Interviewer: Which surface of the target does this nanobody cover?

Designer: It lies across several strands and neighbouring loops of Immunity protein 10 from Gammaproteobacteria, where hydrophobic side chains mix with acidic ones. All structures and binding outcomes here are computed rather than measured.

Interviewer: The target sequence is: MGTFAFEAKSVAIEQPVGEFHLVGFADSEFNTNIYLMLQRALEFDDQDVELGMDTYHVEWCGQESSGYGGISQFVLKTNCAEITFSPNTAETLDGLVRLFISFQLSPSEHLALRAALTSIFEGSGCLVVAGA

The starting nanobody is: QVQLVESGGGLVQPGGSLRLSCAASGFTISNYFMTWVRQAPGKGPEWIATILTSGFRIYADSTKGRFTISRDNAKNTLYLQMTSLKPEDTALYYCARGGRLPTSGDDFDYRGPGTQVTVSS

This is the structural model for those sequences.
Amino acid sequence: MGTFAFEAKSVAIEQPVGEFHLVGFADSEFNTNIYLMLQRALEFDDQDVELGMDTYHVEWCGQESSGYGGISQFVLKTNCAEITFSPNTAETLDGLVRLFISFQLSPSEHLALRAALTSIFEGSGCLVVAGA
Amino acid sequence: QVQLVESGGGLVQPGGSLRLSCAASGFTISNYFMTWVRQAPGKGPEWIATILTSGFRIYADSTKGRFTISRDNAKNTLYLQMTSLKPEDTALYYCARGGRLPTSGDDFDYRGPGTQVTVSS
Repeated sequence: MGTFAFEAKSVAIEQPVGEFHLVGFADSEFNTNIYLMLQRALEFDDQDVELGMDTYHVEWCGQESSGYGGISQFVLKTNCAEITFSPNTAETLDGLVRLFISFQLSPSEHLALRAALTSIFEGSGCLVVAGA
Repeated sequence: QVQLVESGGGLVQPGGSLRLSCAASGFTISNYFMTWVRQAPGKGPEWIATILTSGFRIYADSTKGRFTISRDNAKNTLYLQMTSLKPEDTALYYCARGGRLPTSGDDFDYRGPGTQVTVSS
């Protein structure tokens, strides 16, 4: 796969109280085929740490293309995101090395997206906000 | 009291269609992730689809393109529209409150008793 690009017709920004942060980008509102979903639990127990689940989770178009961590850089721009995955993660994500996602968000939605991504990538150092 | 009650199952021929309903009471479905799961005899549960509070929807590869999850917030009802049904889709289908989370295999706090779908000639 290597490099892929799509327009997100649906963007999810979810933070259920006491559970996790979730950001999703999908190619359709109703019949999702292509998606990226990022999640991070608010708390990690000892088992999470032992299993390497004490960071964000990435899912690309299915459960079989998923894993914890592995984004080398996430560049958030006004109307798009540019994502680079580590080599080990790219193997897990069906060979995906670079992903470009375009979207149209209101200023308040973009602010909410930025805040959610900041929380998801806390401690990872991969988030870059362009034009901030 | 939280309740989930499925309906709409039945016997259908291969290639047919069914729409399953899940009537919810005791909570507002649009405030929760809602999920369809199926279980064939002698097999473990298989996740089918989840709809998030925002309306974001994800599907299992086995049913992607054939099944569509939806909800009607005014009726507090979750739906699964099934098309191009195959004998392999024969299972007990139930809805659940909660979503498929990467850190939990059993992240559902309530589920219904299910409705049987049988795909056979």

Numbering is sequential along each chain, with no antibody scheme. Mutations are always in the binder, and the parent sequence means the best design so far. If it acquires F33→I + T53→I + F108→Y, which way does predicted binding move?

Designer: Downward, most likely. In CDR1, F33 rests against target E14, F20 and L22; the smaller I33 keeps only F20 and adds P16. In CDR2, I53 trades threonine's side-chain hydrogen bond to target E14 for a backbone bond and packing. Position 108 in CDR3 makes no lasting contact either way. Binder Y59 and T103 lose hydrogen bonds, which may outweigh gains elsewhere, but no single mutation can be blamed.

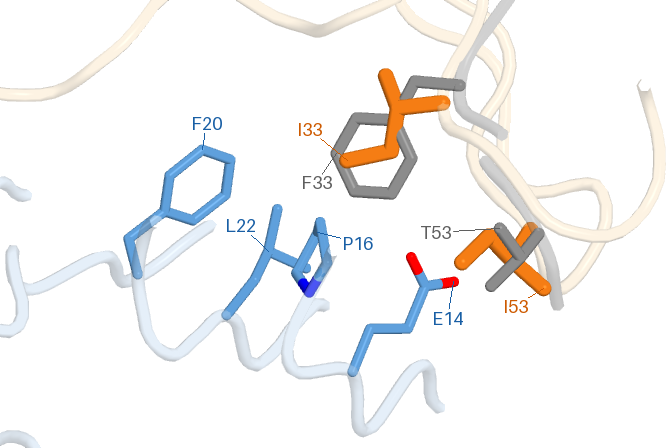
F33→I + T53→I, with old side chains gray, new ones orange, and target E14, P16, F20 and L22 blue. The close-ups each come from a single predicted structure, whose polar contacts are dashed; the text follows the consensus of the predictions, so the two can differ.

Interviewer: Would G98→Y tighten or loosen the grip on the target?

Designer: Loosen it sharply, the prediction says. This CDR3 glycine has no stable contact, and with tyrosine the binder cannot be placed reliably. Perhaps the ring lacks room in this parent sequence.

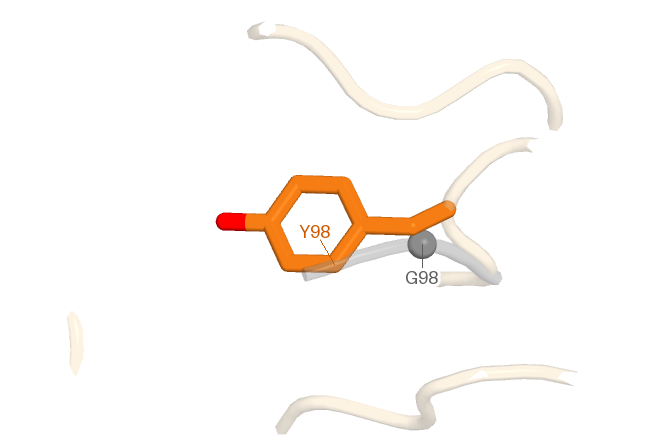
G98→Y overlaid on the parent's pose, with no target residue near enough to draw.

Interviewer: Is G99→P likely to harm binding?

Designer: Yes, severe harm is predicted. G99 also lacks a lasting contact, and the variant's pose is uncertain. Proline may restrict the loop unfavorably here, though contacts offer no explanation.

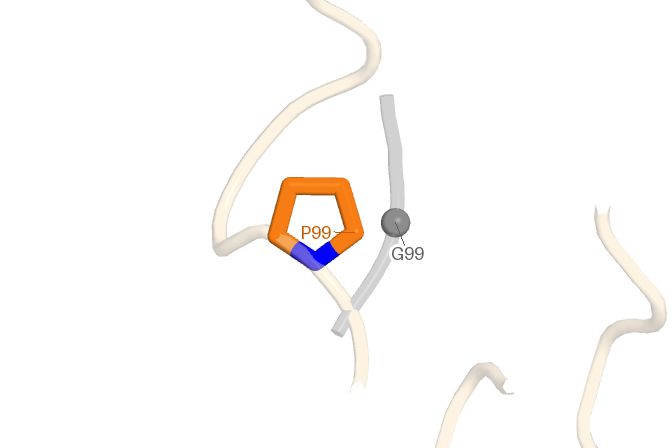
G99→P overlaid on the parent's pose, with no target residue in drawing range.

Interviewer: Does F33→I + G98→Y + G99→P gain or lose affinity?

Designer: It gains predicted affinity and becomes the parent sequence. The pose shifts, and both former glycines join the interface: Y98 hydrogen-bonds to target Q39 and E59, and the P99 backbone to Q39. I33 again touches target P16 and F20, while binder R100 loses its salt bridge to target E59. Each mutation appears in an earlier losing variant, so they seem to cooperate. Possibly the smaller I33 makes room for tyrosine while proline shapes the loop.

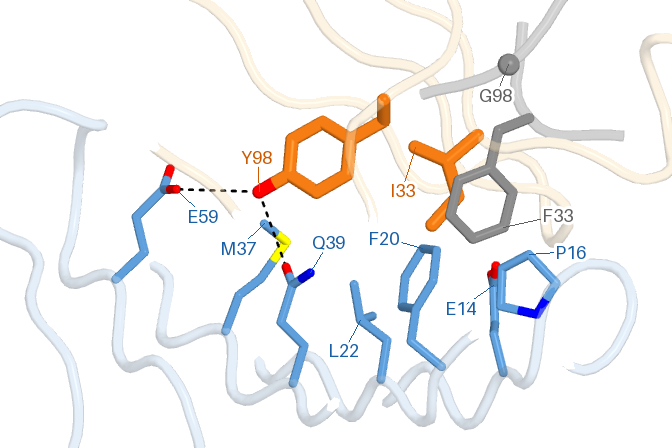
F33→I + G98→Y, with target residues including P16, F20, Q39 and E59.

Interviewer: Is adding T53→I + F108→Y an improvement or a regression?

Designer: A predicted improvement, and both carry forward. I53 gives up a side-chain hydrogen bond to target E14 but keeps the backbone one and packs against E14 and P16. Y108 now grazes target Q63. Binder K64 meets target N33, and binder D61 no longer sits near the like-charged target E64. The credit is shared, and context seems to matter, since this pair belongs to the first variant too.

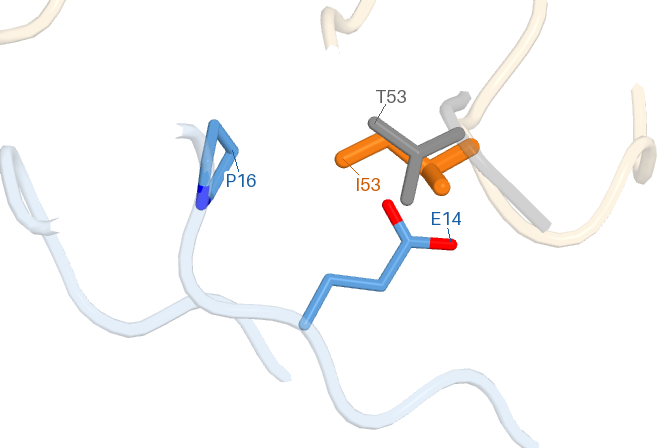
T53→I beside target E14 and P16.

Interviewer: Is the L101→Y variant a tighter or looser binder?

Designer: Looser, as modelled. In CDR3, L101 nestles against target A41, D48, M53 and Y68. Tyrosine exchanges Y68 for F44 and hydrogen-bonds to target D48 and the E43 backbone. Binder R100 loses its bonds to those same two partners, so the tyrosine may merely displace useful interactions, including a salt bridge.

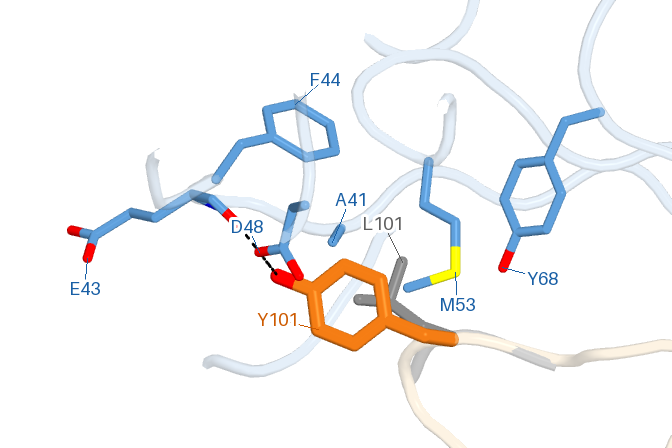
L101→Y among target A41, E43, F44, D48, M53 and Y68.

Interviewer: Suppose the parent sequence acquires F56→R + P102→E. Where does binding go?

Designer: Far downward in the prediction, with no dependable pose. Binder F56 in CDR2 covers target S10, A12, G24 and A26, while P102 in CDR3 leans on target Q39 and H57. Charges plausibly suit these packing sites poorly, although either mutation could be responsible.

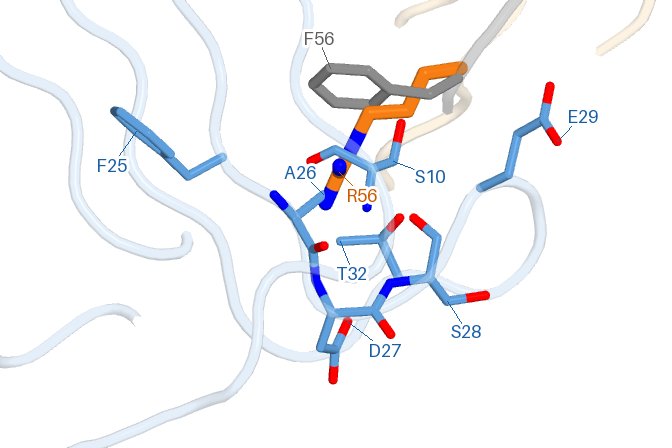
F56→R overlaid on the parent's pose, near target residues including S10, A26, D27 and E29.

Interviewer: Would I33→F + L101→I tighten or loosen the grip?

Designer: It is expected to loosen greatly. F33 reaches target E14 and L22 again, while I101 loses target A41 and Y68 and picks up F44. Binder I53, R57 and Y98 each lose a contact. The restored ring may crowd Y98, but its effect cannot be separated from the altered branching at 101.

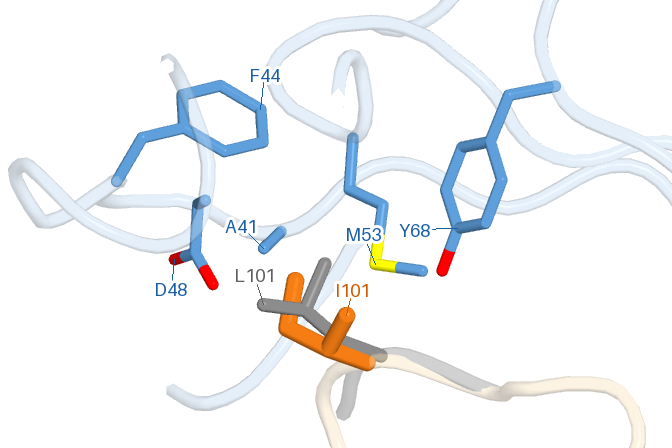
L101→I with target A41, F44, D48, M53 and Y68.

Interviewer: Is F56→M likely to be harmful?

Designer: No, it is predicted to help, and it joins the parent sequence. Methionine keeps target S10, A12 and A26, and exchanges G24 for V11. A nonaromatic hydrophobic chain may fit these small residues better than a rigid ring. The gain comes despite binder D61 approaching target E64 again.

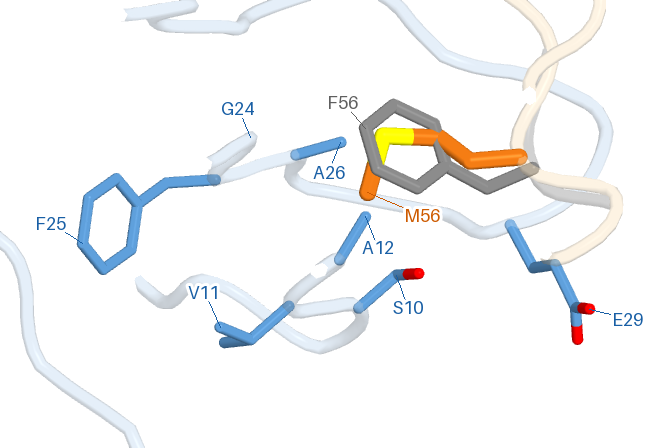
F56→M against target residues including S10, V11, A12, G24 and A26.

Interviewer: Does S54→T + Y59→T + P102→A gain or lose affinity?

Designer: It loses a great deal of predicted affinity. In CDR2, T54 preserves serine's hydrogen bonds to target E14 and adds packing, while T59 drops a faint touch on target F30. A102 loses proline's packing against target Q39 and H57 and its backbone bond to Y68. Binder Y98 and L101 also lose packing, which suggests a disturbed CDR3 without isolating the cause.

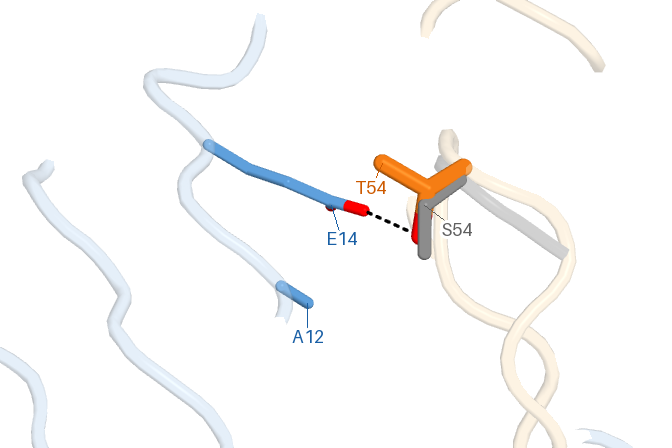
S54→T beside target A12 and E14.

Interviewer: Is I33→R + R57→L + Y98→M an improvement or a regression?

Designer: A large predicted regression, with no trustworthy pose. In the parent sequence, I33 sits on hydrophobic target P16, F20 and L22; R57 in CDR2 holds target E29, F30 and T32; and Y98 bonds to target Q39 and E59. Burying a charge or removing the tyrosine hydroxyl could hurt, but the three effects are entangled.

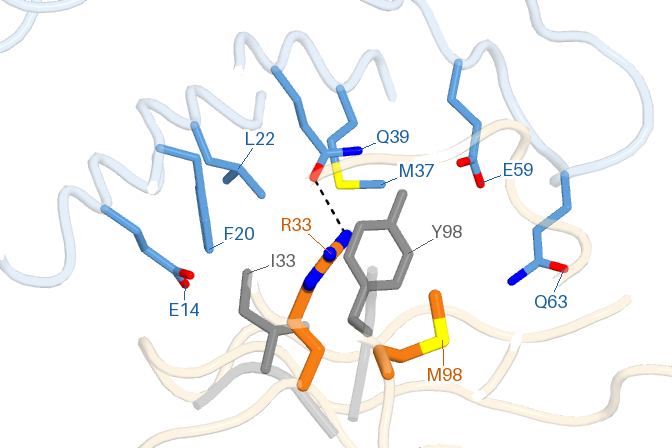
I33→R + Y98→M, with target residues including F20, L22, Q39 and E59.

Interviewer: Is the Y59→I variant tighter or looser?

Designer: Neither; computed affinity about matches the parent sequence, which stays. Tyrosine only brushes target F30 and isoleucine makes no lasting contact, so there seems little to lose.

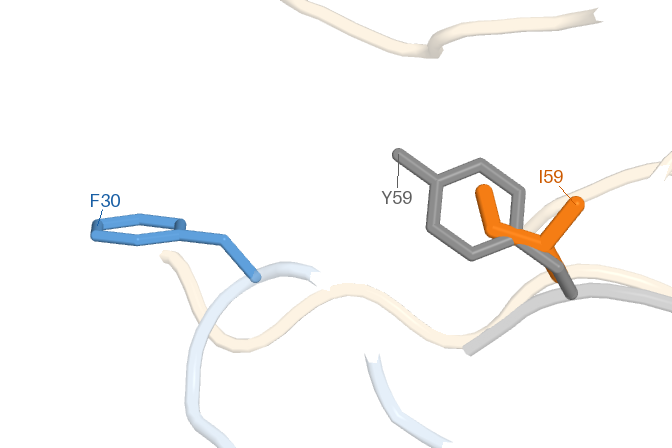
Y59→I near target F30.

Interviewer: With M56→F + P102→L, which way would binding move?

Designer: Downward, by prediction. F56 trades target V11 back for G24. L102 keeps target H57 and the backbone bond to Y68, but loses Q39. Undoing the favorable methionine mutation could explain the decline, so leucine need not be at fault.

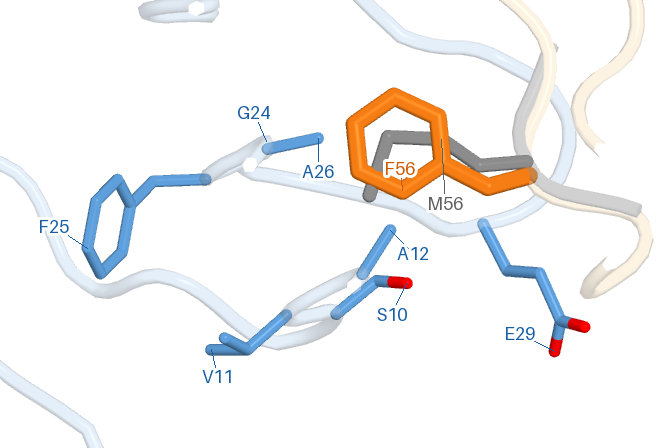
M56→F with target residues including S10, V11, A12, G24 and A26.

Interviewer: Would M56→I tighten or loosen the grip?

Designer: Neither, as modelled, so M56 stays. Isoleucine retains target S10, A12 and A26 but misses V11, and binder L52 loses some packing. Being hydrophobic without a ring may therefore matter more than reaching target V11.

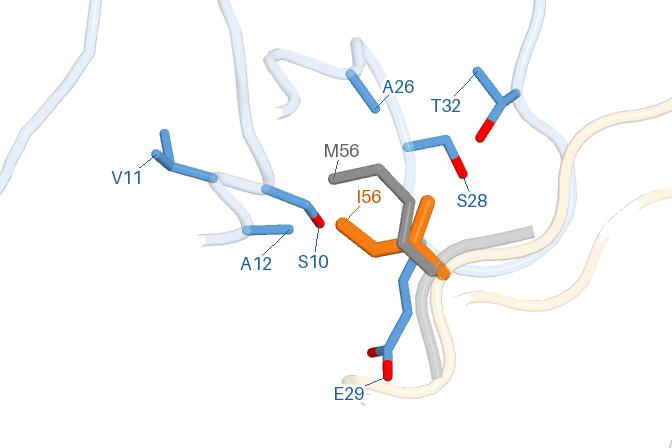
M56→I with target residues including S10, V11, A12 and A26.

Interviewer: Is L101→T + P102→L likely to harm binding?

Designer: No, it is predicted to be about neutral, and the parent sequence stands. T101 keeps only target M53, and L102 again loses target Q39. Binder R100 gains a salt bridge to target D45, which may compensate.

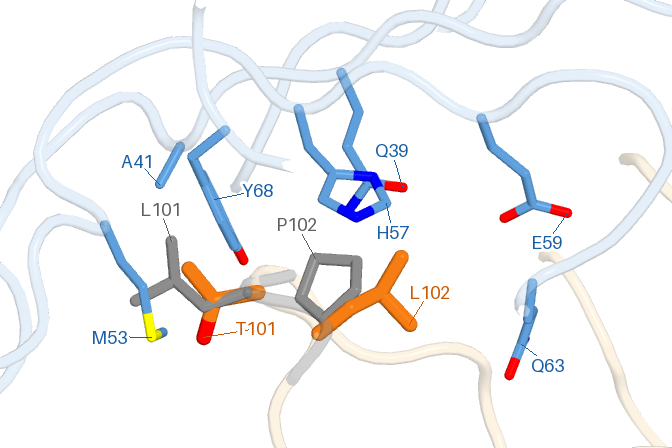
L101→T + P102→L, with target residues including Q39, M53, H57 and Y68.

Interviewer: Which design comes out best overall?

Designer: The one carrying F33→I + T53→I + F56→M + G98→Y + G99→P + F108→Y. Its predicted binding is far better than the starting nanobody's, and its interface is modelled with confidence.

Its sequence is: QVQLVESGGGLVQPGGSLRLSCAASGFTISNYIMTWVRQAPGKGPEWIATILISGMRIYADSTKGRFTISRDNAKNTLYLQMTSLKPEDTALYYCARYPRLPTSGDDYDYRGPGTQVTVSS

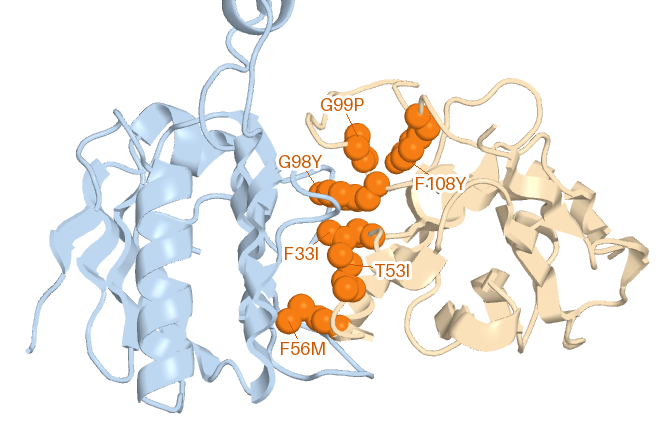
The final complex, with the target pale blue, the binder pale orange and the mutated side chains as orange spheres.

Interviewer: What does this target want from a binder?

Designer: The predictions favor binder I33, Y98 and P99 as a set: a compact hydrophobe on target P16, F20 and L22, a tyrosine bonding to target Q39 and E59, and a proline whose backbone meets Q39. In CDR2, they favor hydrogen bonds from S54 to target E14, packing from I53, introduced alongside Y108, and methionine or isoleucine at 56. Binder R100 supplies a positive charge for the target's acidic residues, while L101 and P102 provide packing, though threonine and leucine together do about as well.

They disfavor tyrosine at 101, and Y98 or P99 introduced alone. Charges at 33, 56 or 102 and alanine at 102 also look risky, although that evidence comes only from combined mutations.